Engineer: The site on this putative phage protein from Lactococcus is mostly strand and rich in small polar residues. How does a binder grip a surface that water already suits so well?

The target sequence is: MTQLSSSSLLHPEAPQEPTGVTLNKTTLTLAVGAKETLTASVEPVDAEDKTVTWSSSDETIATVSAEGEVEIIAEGLANIIASTVNGKTATCAVTGSAA

The starting nanobody is: QVQLVESGGGLVQPGGRLRLSCAASGFDFSDYVLQWYRQSPGTERELVAAINEDGSLTDYGDSVKGRFTISRDNAKTTVYLEMNSLKPEDTATYYCSAPDEYREYWGRGTQVTVSS

Here is the predicted structure of the unmutated complex.
Amino acid sequence: MTQLSSSSLLHPEAPQEPTGVTLNKTTLTLAVGAKETLTASVEPVDAEDKTVTWSSSDETIATVSAEGEVEIIAEGLANIIASTVNGKTATCAVTGSAA
Amino acid sequence: QVQLVESGGGLVQPGGRLRLSCAASGFDFSDYVLQWYRQSPGTERELVAAINEDGSLTDYGDSVKGRFTISRDNAKTTVYLEMNSLKPEDTATYYCSAPDEYREYWGRGTQVTVSS
């Protein structure tokens, strides 16, 4: 079985896909009801699409907005995950403590 | 010098069990959340489990909930991953990690292979 690109064009400069993402913090401990915004940096700086999608491993413990704002819902441990368009991820371990 | 050394990996049949250990030194172990990650060739690193400083709180990836258990022994400065009901999809290099607020410490990994 032969796999050939059907494209007749080869880009001399390949589009820059994300090679990674980093967060400004990799752990947080916040009281229930507190909020803190995480900042994600997509590598390389000239990546074509730097969109970051945020998710939480347990939304009953901590939620995250589309802009990276973490809110603590209950005592517990959850992980907040930033993902690039091509699946690169970074994780912040978040501990919710009593208010 | 910070060190994290994973052990306990190996070849196991589907449905089998393994216990991974991660021995830590060079930092104040009881002040750190500990995590297990895994990665197969050609895929991104995936969070498997996390445990807080005194072991009272844990978190798991959806694909391993109910099958894997993270624990720690702060006197031995060691974090564990008990893996039950192993599946071929669990085949990966497993890494332990000790993130603090601004950096992460990583081990070099131990291989787990689940195949017939």

Analyst: In general, by replacing water's hydrogen bonds and covering whatever nonpolar surface is available. All structures and binding outcomes here are computed predictions, not measurements. Mutations are always in the binder, numbered sequentially along the chain, and each mutant is compared with the template, the best design so far.

Engineer: Binder E101, in CDR3, lies against target K25, forms a salt bridge with it, and pairs backbones with target T26. Does E101N improve recognition?

Analyst: No, predicted recognition worsens, and the mutant has no reliable pose. Asparagine is shorter and neutral, so losing the charge pair is a plausible cause.

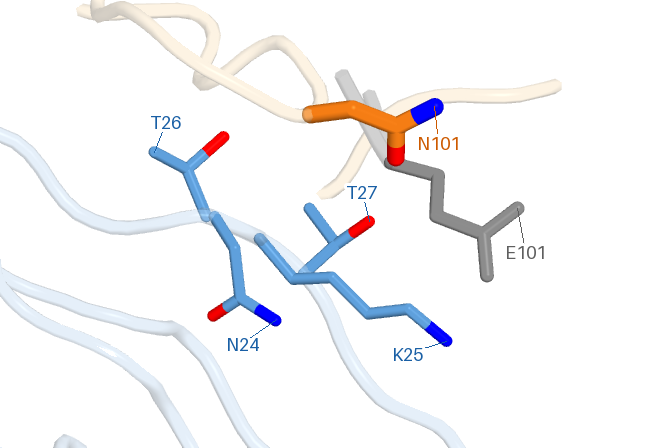
E101N beside target N24, K25, T26 and T27, with the old side chain gray, the new one orange and target residues blue. Only one of the repeated predictions is pictured each time, with dashes for its possible hydrogen bonds; the text counts only contacts that most of the models share.

Engineer: L34 in CDR1 has no steady target contact, while R103 in CDR3 makes a backbone hydrogen bond to target T26. Is L34M+R103H stronger or weaker than the template?

Analyst: A weaker binder, by prediction. Its placement is uncertain, and this pair alone cannot show which mutation is responsible.

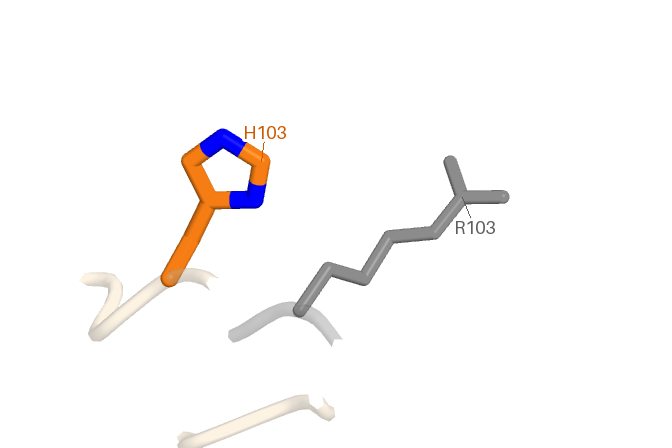
R103H, with no target residue close enough to draw.

Engineer: D28 in CDR1 makes no lasting contact, and L57 in CDR2 rests on target G76. Does D28T+L57F damage the interface?

Analyst: Yes, binding is expected to suffer. No dependable pose emerges, so contacts cannot explain the loss.

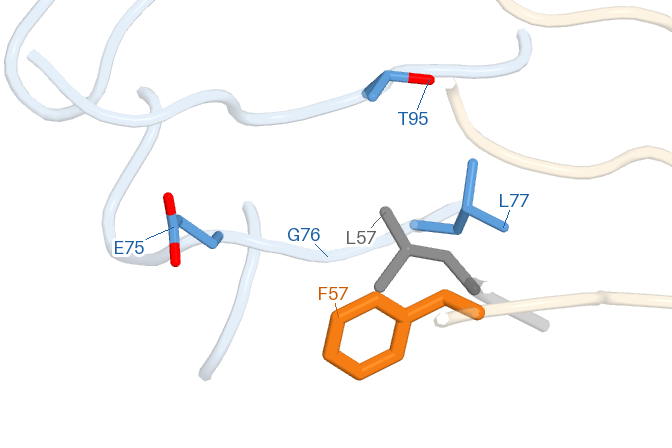
L57F near target E75, G76, L77 and T95.

Engineer: L57F+E101D changes both the leucine on target G76 and the glutamate paired with target K25. Is recognition improved?

Analyst: No, it is predicted to worsen, with no settled pose. Aspartate keeps the charge but may reach the lysine less easily, though its effect is not isolated.

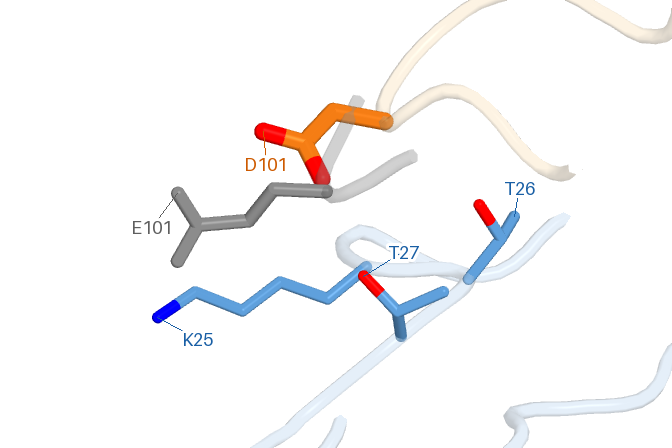
E101D laid onto the template's pose, near target K25, T26 and T27.

Engineer: Q35 in CDR1 hydrogen-bonds to target N79, and E101 has its salt bridge to target K25. Which describes Q35T+E101L, stronger or weaker?

Analyst: Weaker in the predictions, and its position on the target is unresolved. Threonine shortens one polar side chain and leucine removes the other's charge; either could matter.

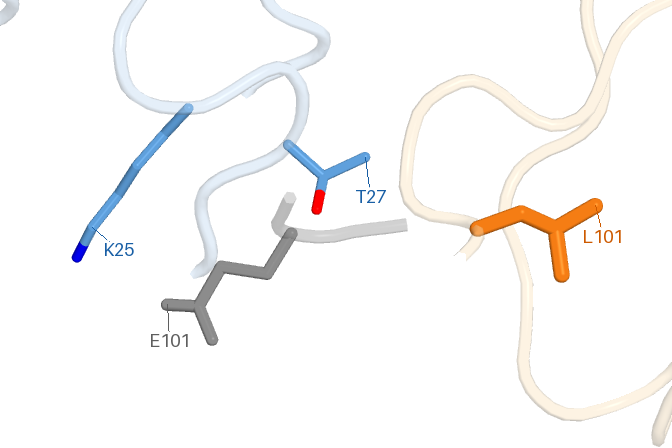
E101L laid onto the template's pose, near target K25 and T27.

Engineer: N52 in CDR2 grazes target L77, and Y102 in CDR3 brushes target N24 and T26. Can you tell me whether N52D+Y102A harms the interface?

Analyst: Yes, modelled binding suffers, so the starting design remains the template. With faint original contacts and no trustworthy new pose, the cause is unclear.

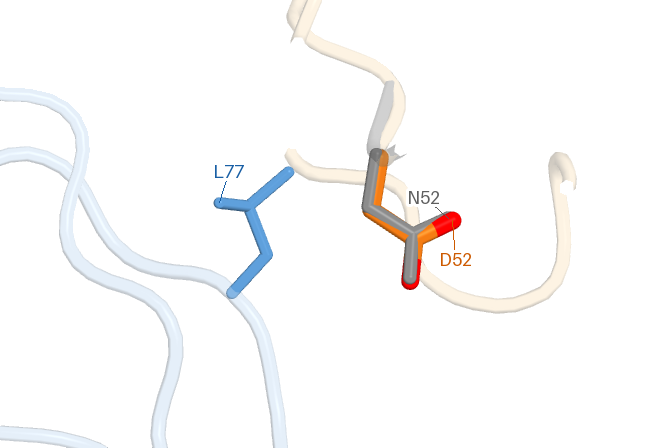
N52D laid onto the template's pose, beside target L77.

Engineer: In CDR2, S56 has no steady partner, and L57 sits on target G76. Does S56R+L57F confer better recognition?

Analyst: Yes, predicted recognition improves greatly, and this becomes the template. F57 spreads across target E75, G76 and L77, while R56 just reaches target E75. A flat ring may suit the backbone that glycine leaves exposed, and arginine may add charge attraction. Since L57F also appears in losing pairs, it cannot take sole credit.

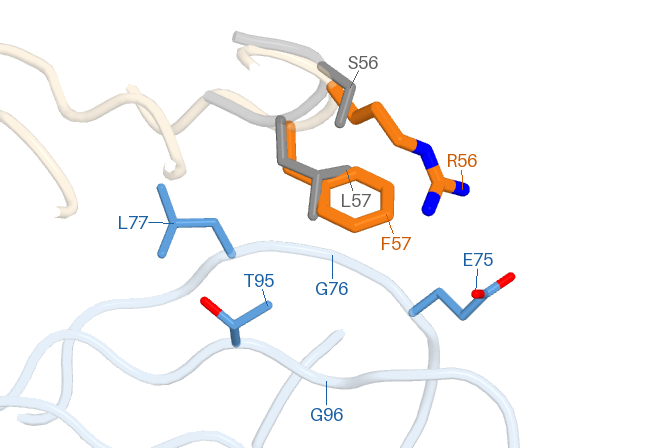
S56R+L57F near target E75, G76, L77 and T95.

Engineer: N52 now skims target L77 and T95. D59, also in CDR2, hydrogen-bonds to target S57 and N79 and leans on target L77. Is N52M+D59L stronger or weaker?

Analyst: Far weaker, as computed. The pose shifts: M52 meets target G76 and L77, L59 covers target L77, A78, N79 and A93, and binder Y60 gains a backbone hydrogen bond to target N79. Meanwhile, framework E44 loses its packing and salt bridge with target K88, and framework L47 leaves target N79. The added nonpolar contact apparently cannot replace the polar anchors.

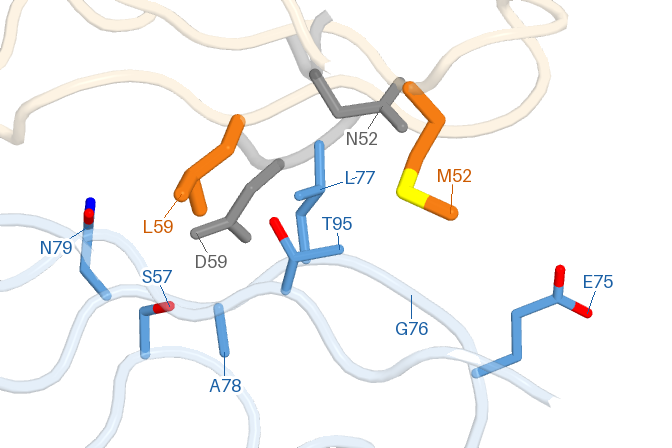
N52M+D59L near target S57, G76, L77, A78 and N79.

Engineer: F57 covers target E75, G76 and L77, and D100 in CDR3 has a backbone hydrogen bond to target T26. Does F57I+D100E hurt the interface?

Analyst: Yes, predicted binding suffers badly, leaving no credible pose. Branched isoleucine may be a poor substitute for a flat ring, but the pair does not separate the two effects.

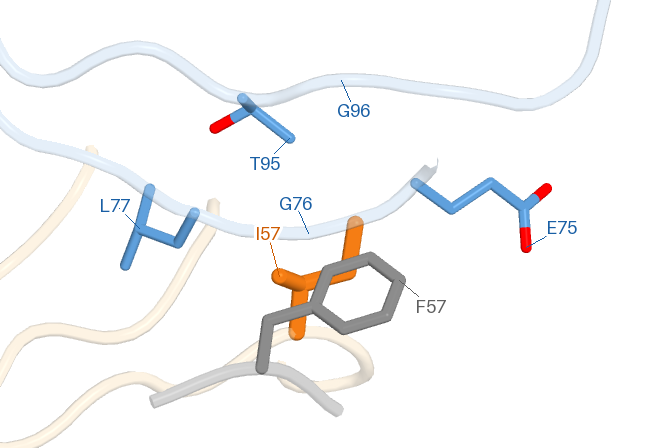
F57I near target E75, G76, L77 and T95.

Engineer: N52 lightly touches target L77 and T95, while P99 in CDR3 rests against target T26. Does N52M+P99T improve recognition?

Analyst: No, computed recognition is far worse, and the binder cannot be placed reliably. Both mutants containing N52M fare badly, but each carries another mutation that could be responsible.

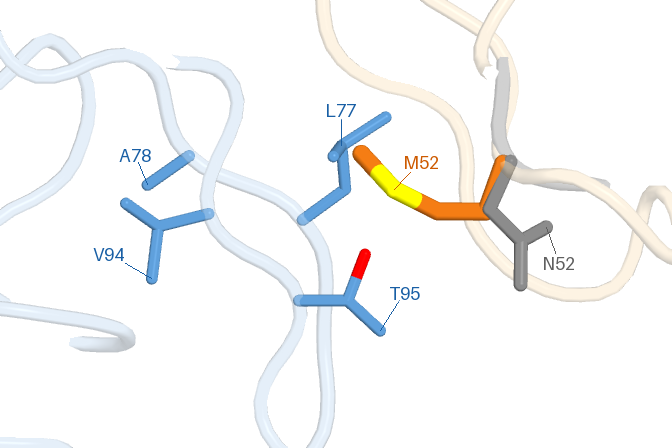
N52M laid onto the template's pose, near target L77, A78, V94 and T95.

Engineer: R103E reverses the charge of a residue whose backbone bonds to target T26. Is that a stronger binder or a weaker one?

Analyst: A weaker one, by prediction. E103 only grazes target T26, and the hydrogen bond is gone. The side chain may help position the loop's backbone, and another acid among binder D100, E101 and E104 could disturb it.

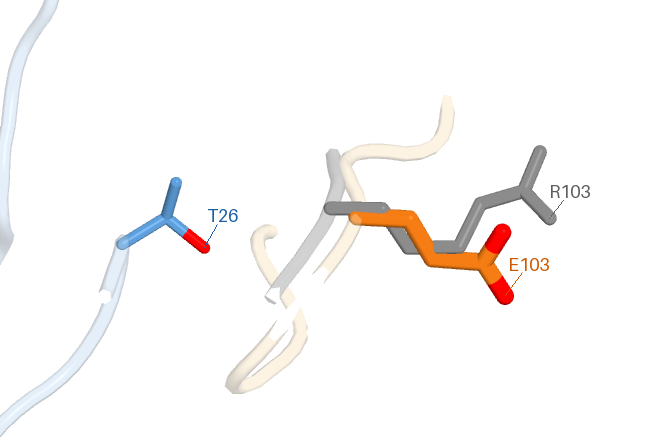
R103E beside target T26.

Engineer: E104 in CDR3 lies against target T26. Does E104M damage the interface?

Analyst: No, binding is expected to benefit, and E104M joins the template. M104 lies against the same threonine, so the contacts alone do not explain the gain. Removing a charge from an acidic loop may make it easier to bury.

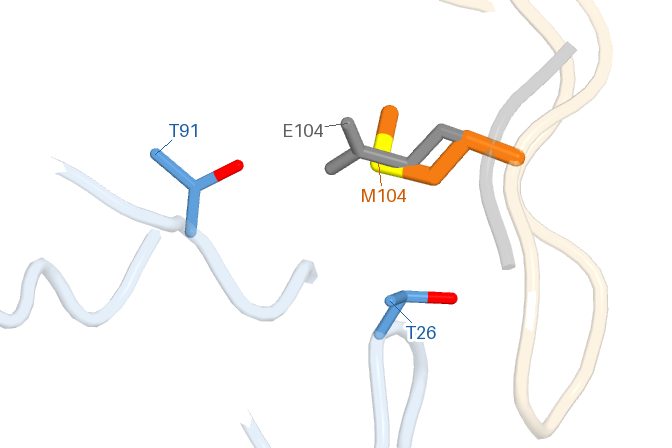
E104M near target T26 and T91.

Engineer: L34 still has no consistent contact with the target. Does L34M alone improve recognition?

Analyst: No, predicted recognition is about the same, and the template keeps leucine. M34 finds no steady partner either, although binder Y37 loses a hydrogen bond to target T91. This hints that R103H causes the loss in L34M+R103H, though the templates differ.

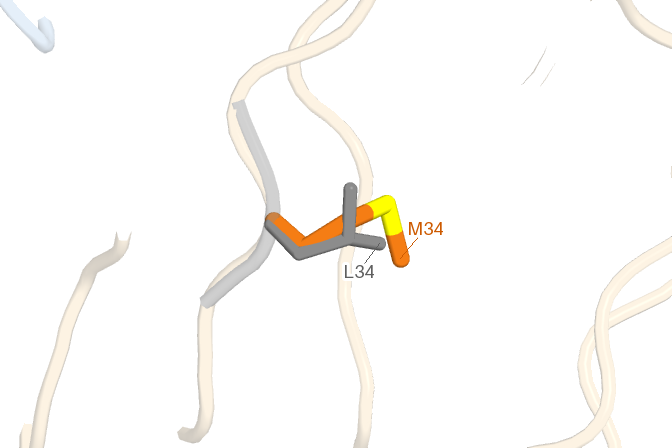
L34M, with no target residue near enough to show.

Engineer: R56 brushes target E75, and F57 spans target E75, G76 and L77. Is the reversion R56S+F57L stronger or weaker?

Analyst: Far weaker, as modelled. S56 has no stable contact, and L57 reaches only target G76. Binder D59 also loses its bond to the backbone of target N79 and sits near the like charge of target D58. The arginine and phenylalanine together seem to help seat CDR2.

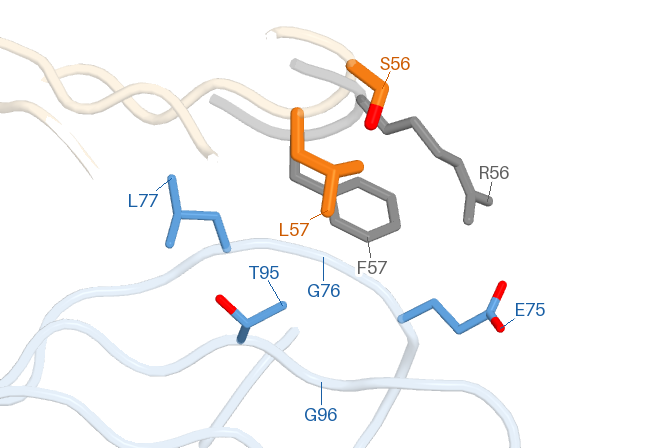
R56S+F57L near target E75, G76, L77 and T95.

Engineer: F57M replaces only the ring lying over target E75, G76 and L77. Is the interface harmed?

Analyst: Yes, predicted binding suffers. M57 keeps target E75 and G76 but loses L77, suggesting that the ring's breadth is useful in this template.

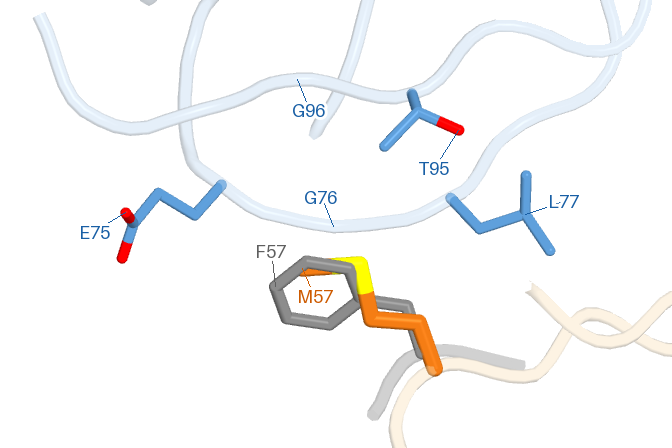
F57M near target E75, G76, L77 and T95.

Engineer: D100 bonds through its backbone to target T26. Does D100E by itself give better recognition?

Analyst: No, computed recognition is essentially unaffected, and the template stays. E100 keeps the bond, presumably because a backbone contact tolerates the longer side chain. That points toward F57I as the trouble in F57I+D100E, albeit on an earlier template.

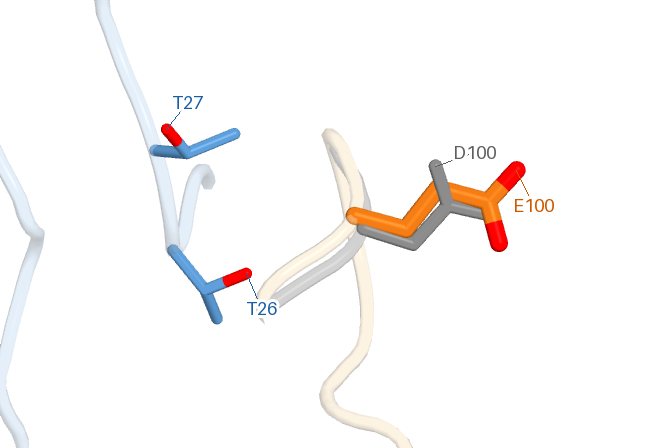
D100E near target T26 and T27.

Engineer: I51 in CDR2 skims target L77. D59 rests on that leucine and hydrogen-bonds to target S57 and N79, including the latter's backbone. Is I51K+D59T stronger or weaker?

Analyst: Weaker, the predictions say. K51 still skims target L77, and T59 rests on it but makes none of those hydrogen bonds. Binder V33 gains contact with target A93. The missing bonds are a likely cause, as with D59L, though neither mutation appears alone.

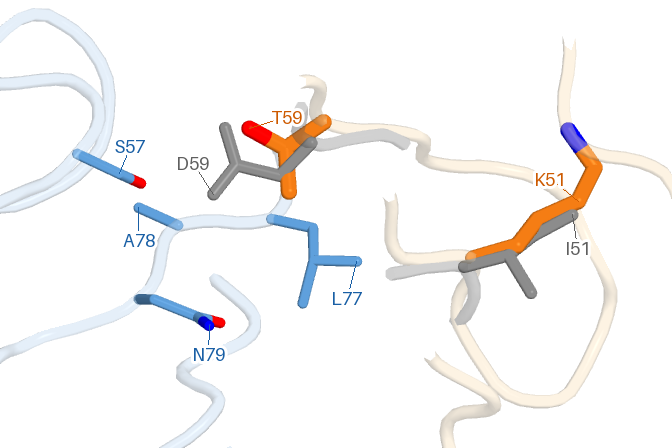
I51K+D59T near target S57, L77, A78 and N79.

Engineer: P99 sits against target T26 and T27, and M104 against target T26. Does P99A+M104Q damage the interface?

Analyst: No, modelled binding benefits, and both mutations enter the template. A99 only brushes target T26 and T27, and Q104 grazes target T26. However, binder V33 now presses on target T27 and A93, and binder D100 pairs backbones with target T27, while binder Q35 loses its bond to target N79. Removing proline's constraint may let CDR3 settle against the strand, but either mutation could contribute.

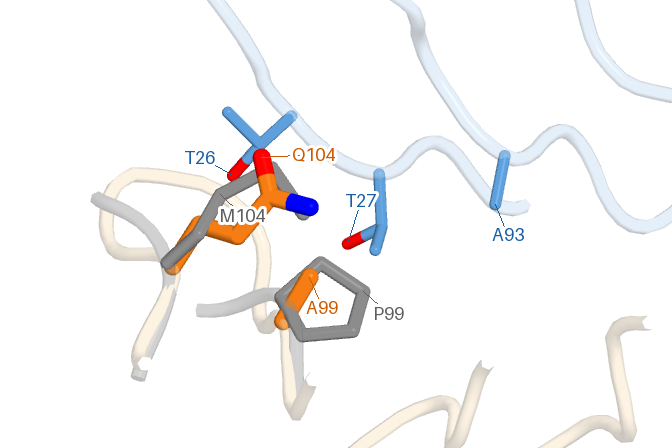
P99A+M104Q near target T26, T27 and A93.

Engineer: Q35 now has only faint contact with target N79, T91 and A93, while F57 covers target E75, G76, L77 and T95. Does Q35S+F57M improve recognition?

Analyst: No, predicted recognition is about unchanged, so neither is kept. S35 has no steady contact, M57 lies on target G76 and T95, and binder Q104 settles against target T26. Since F57M alone loses ground earlier, either Q35S compensates or this template depends less on the ring.

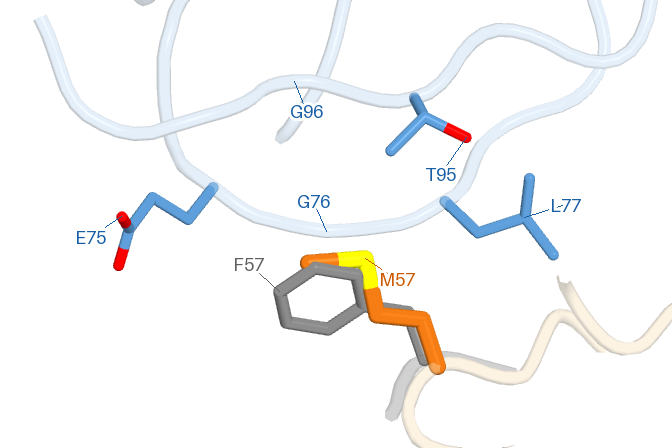
F57M beside target E75, G76, L77 and T95.

Engineer: Which design is best overall?

Analyst: The one carrying S56R+L57F+P99A+E104Q. It is predicted to bind far better than the start, with a confidently modelled interface.

Its sequence is: QVQLVESGGGLVQPGGRLRLSCAASGFDFSDYVLQWYRQSPGTERELVAAINEDGRFTDYGDSVKGRFTISRDNAKTTVYLEMNSLKPEDTATYYCSAADEYRQYWGRGTQVTVSS

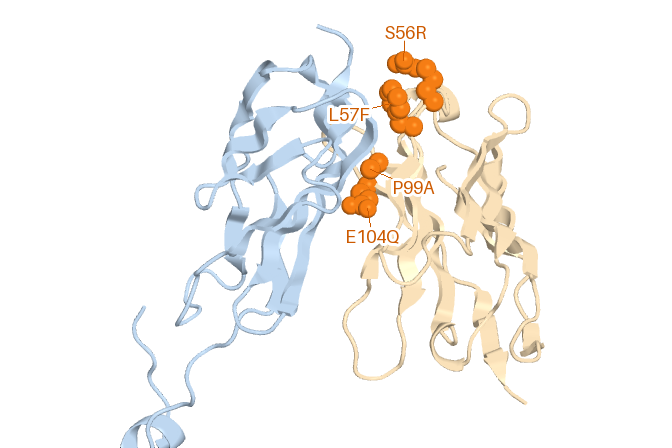
The final complex, with the target pale blue, the binder pale orange and side chains that differ from the start as orange spheres.

Engineer: What does this target want from a binder?

Analyst: In CDR2, the predictions favor phenylalanine at 57, lying across target E75, G76, L77 and T95, together with arginine at 56. They also favor keeping aspartate at 59 for its hydrogen bonds to target S57 and N79.

In CDR3, they favor a loop whose backbone, at D100, E101 and R103, bonds to the target's T26 and T27 stretch. Binder E101 supplies a salt bridge to target K25, and binder Y102 lies against that lysine. An uncharged residue at 104 does better than glutamate, and the best combination has glutamine there with a small alanine at 99. Around these loops, binder V33 covers target T27 and A93, framework L47 meets target N79, and framework E44 pairs with target K88.

The predictions disfavor asparagine at binder position 101 and an acid at 103. Less certainly, because the evidence comes from paired mutations, they also disfavor other replacements of E101, branched aliphatic residues at 57, changes at 52, and trading the hydrogen bonds of D59 for nonpolar contact.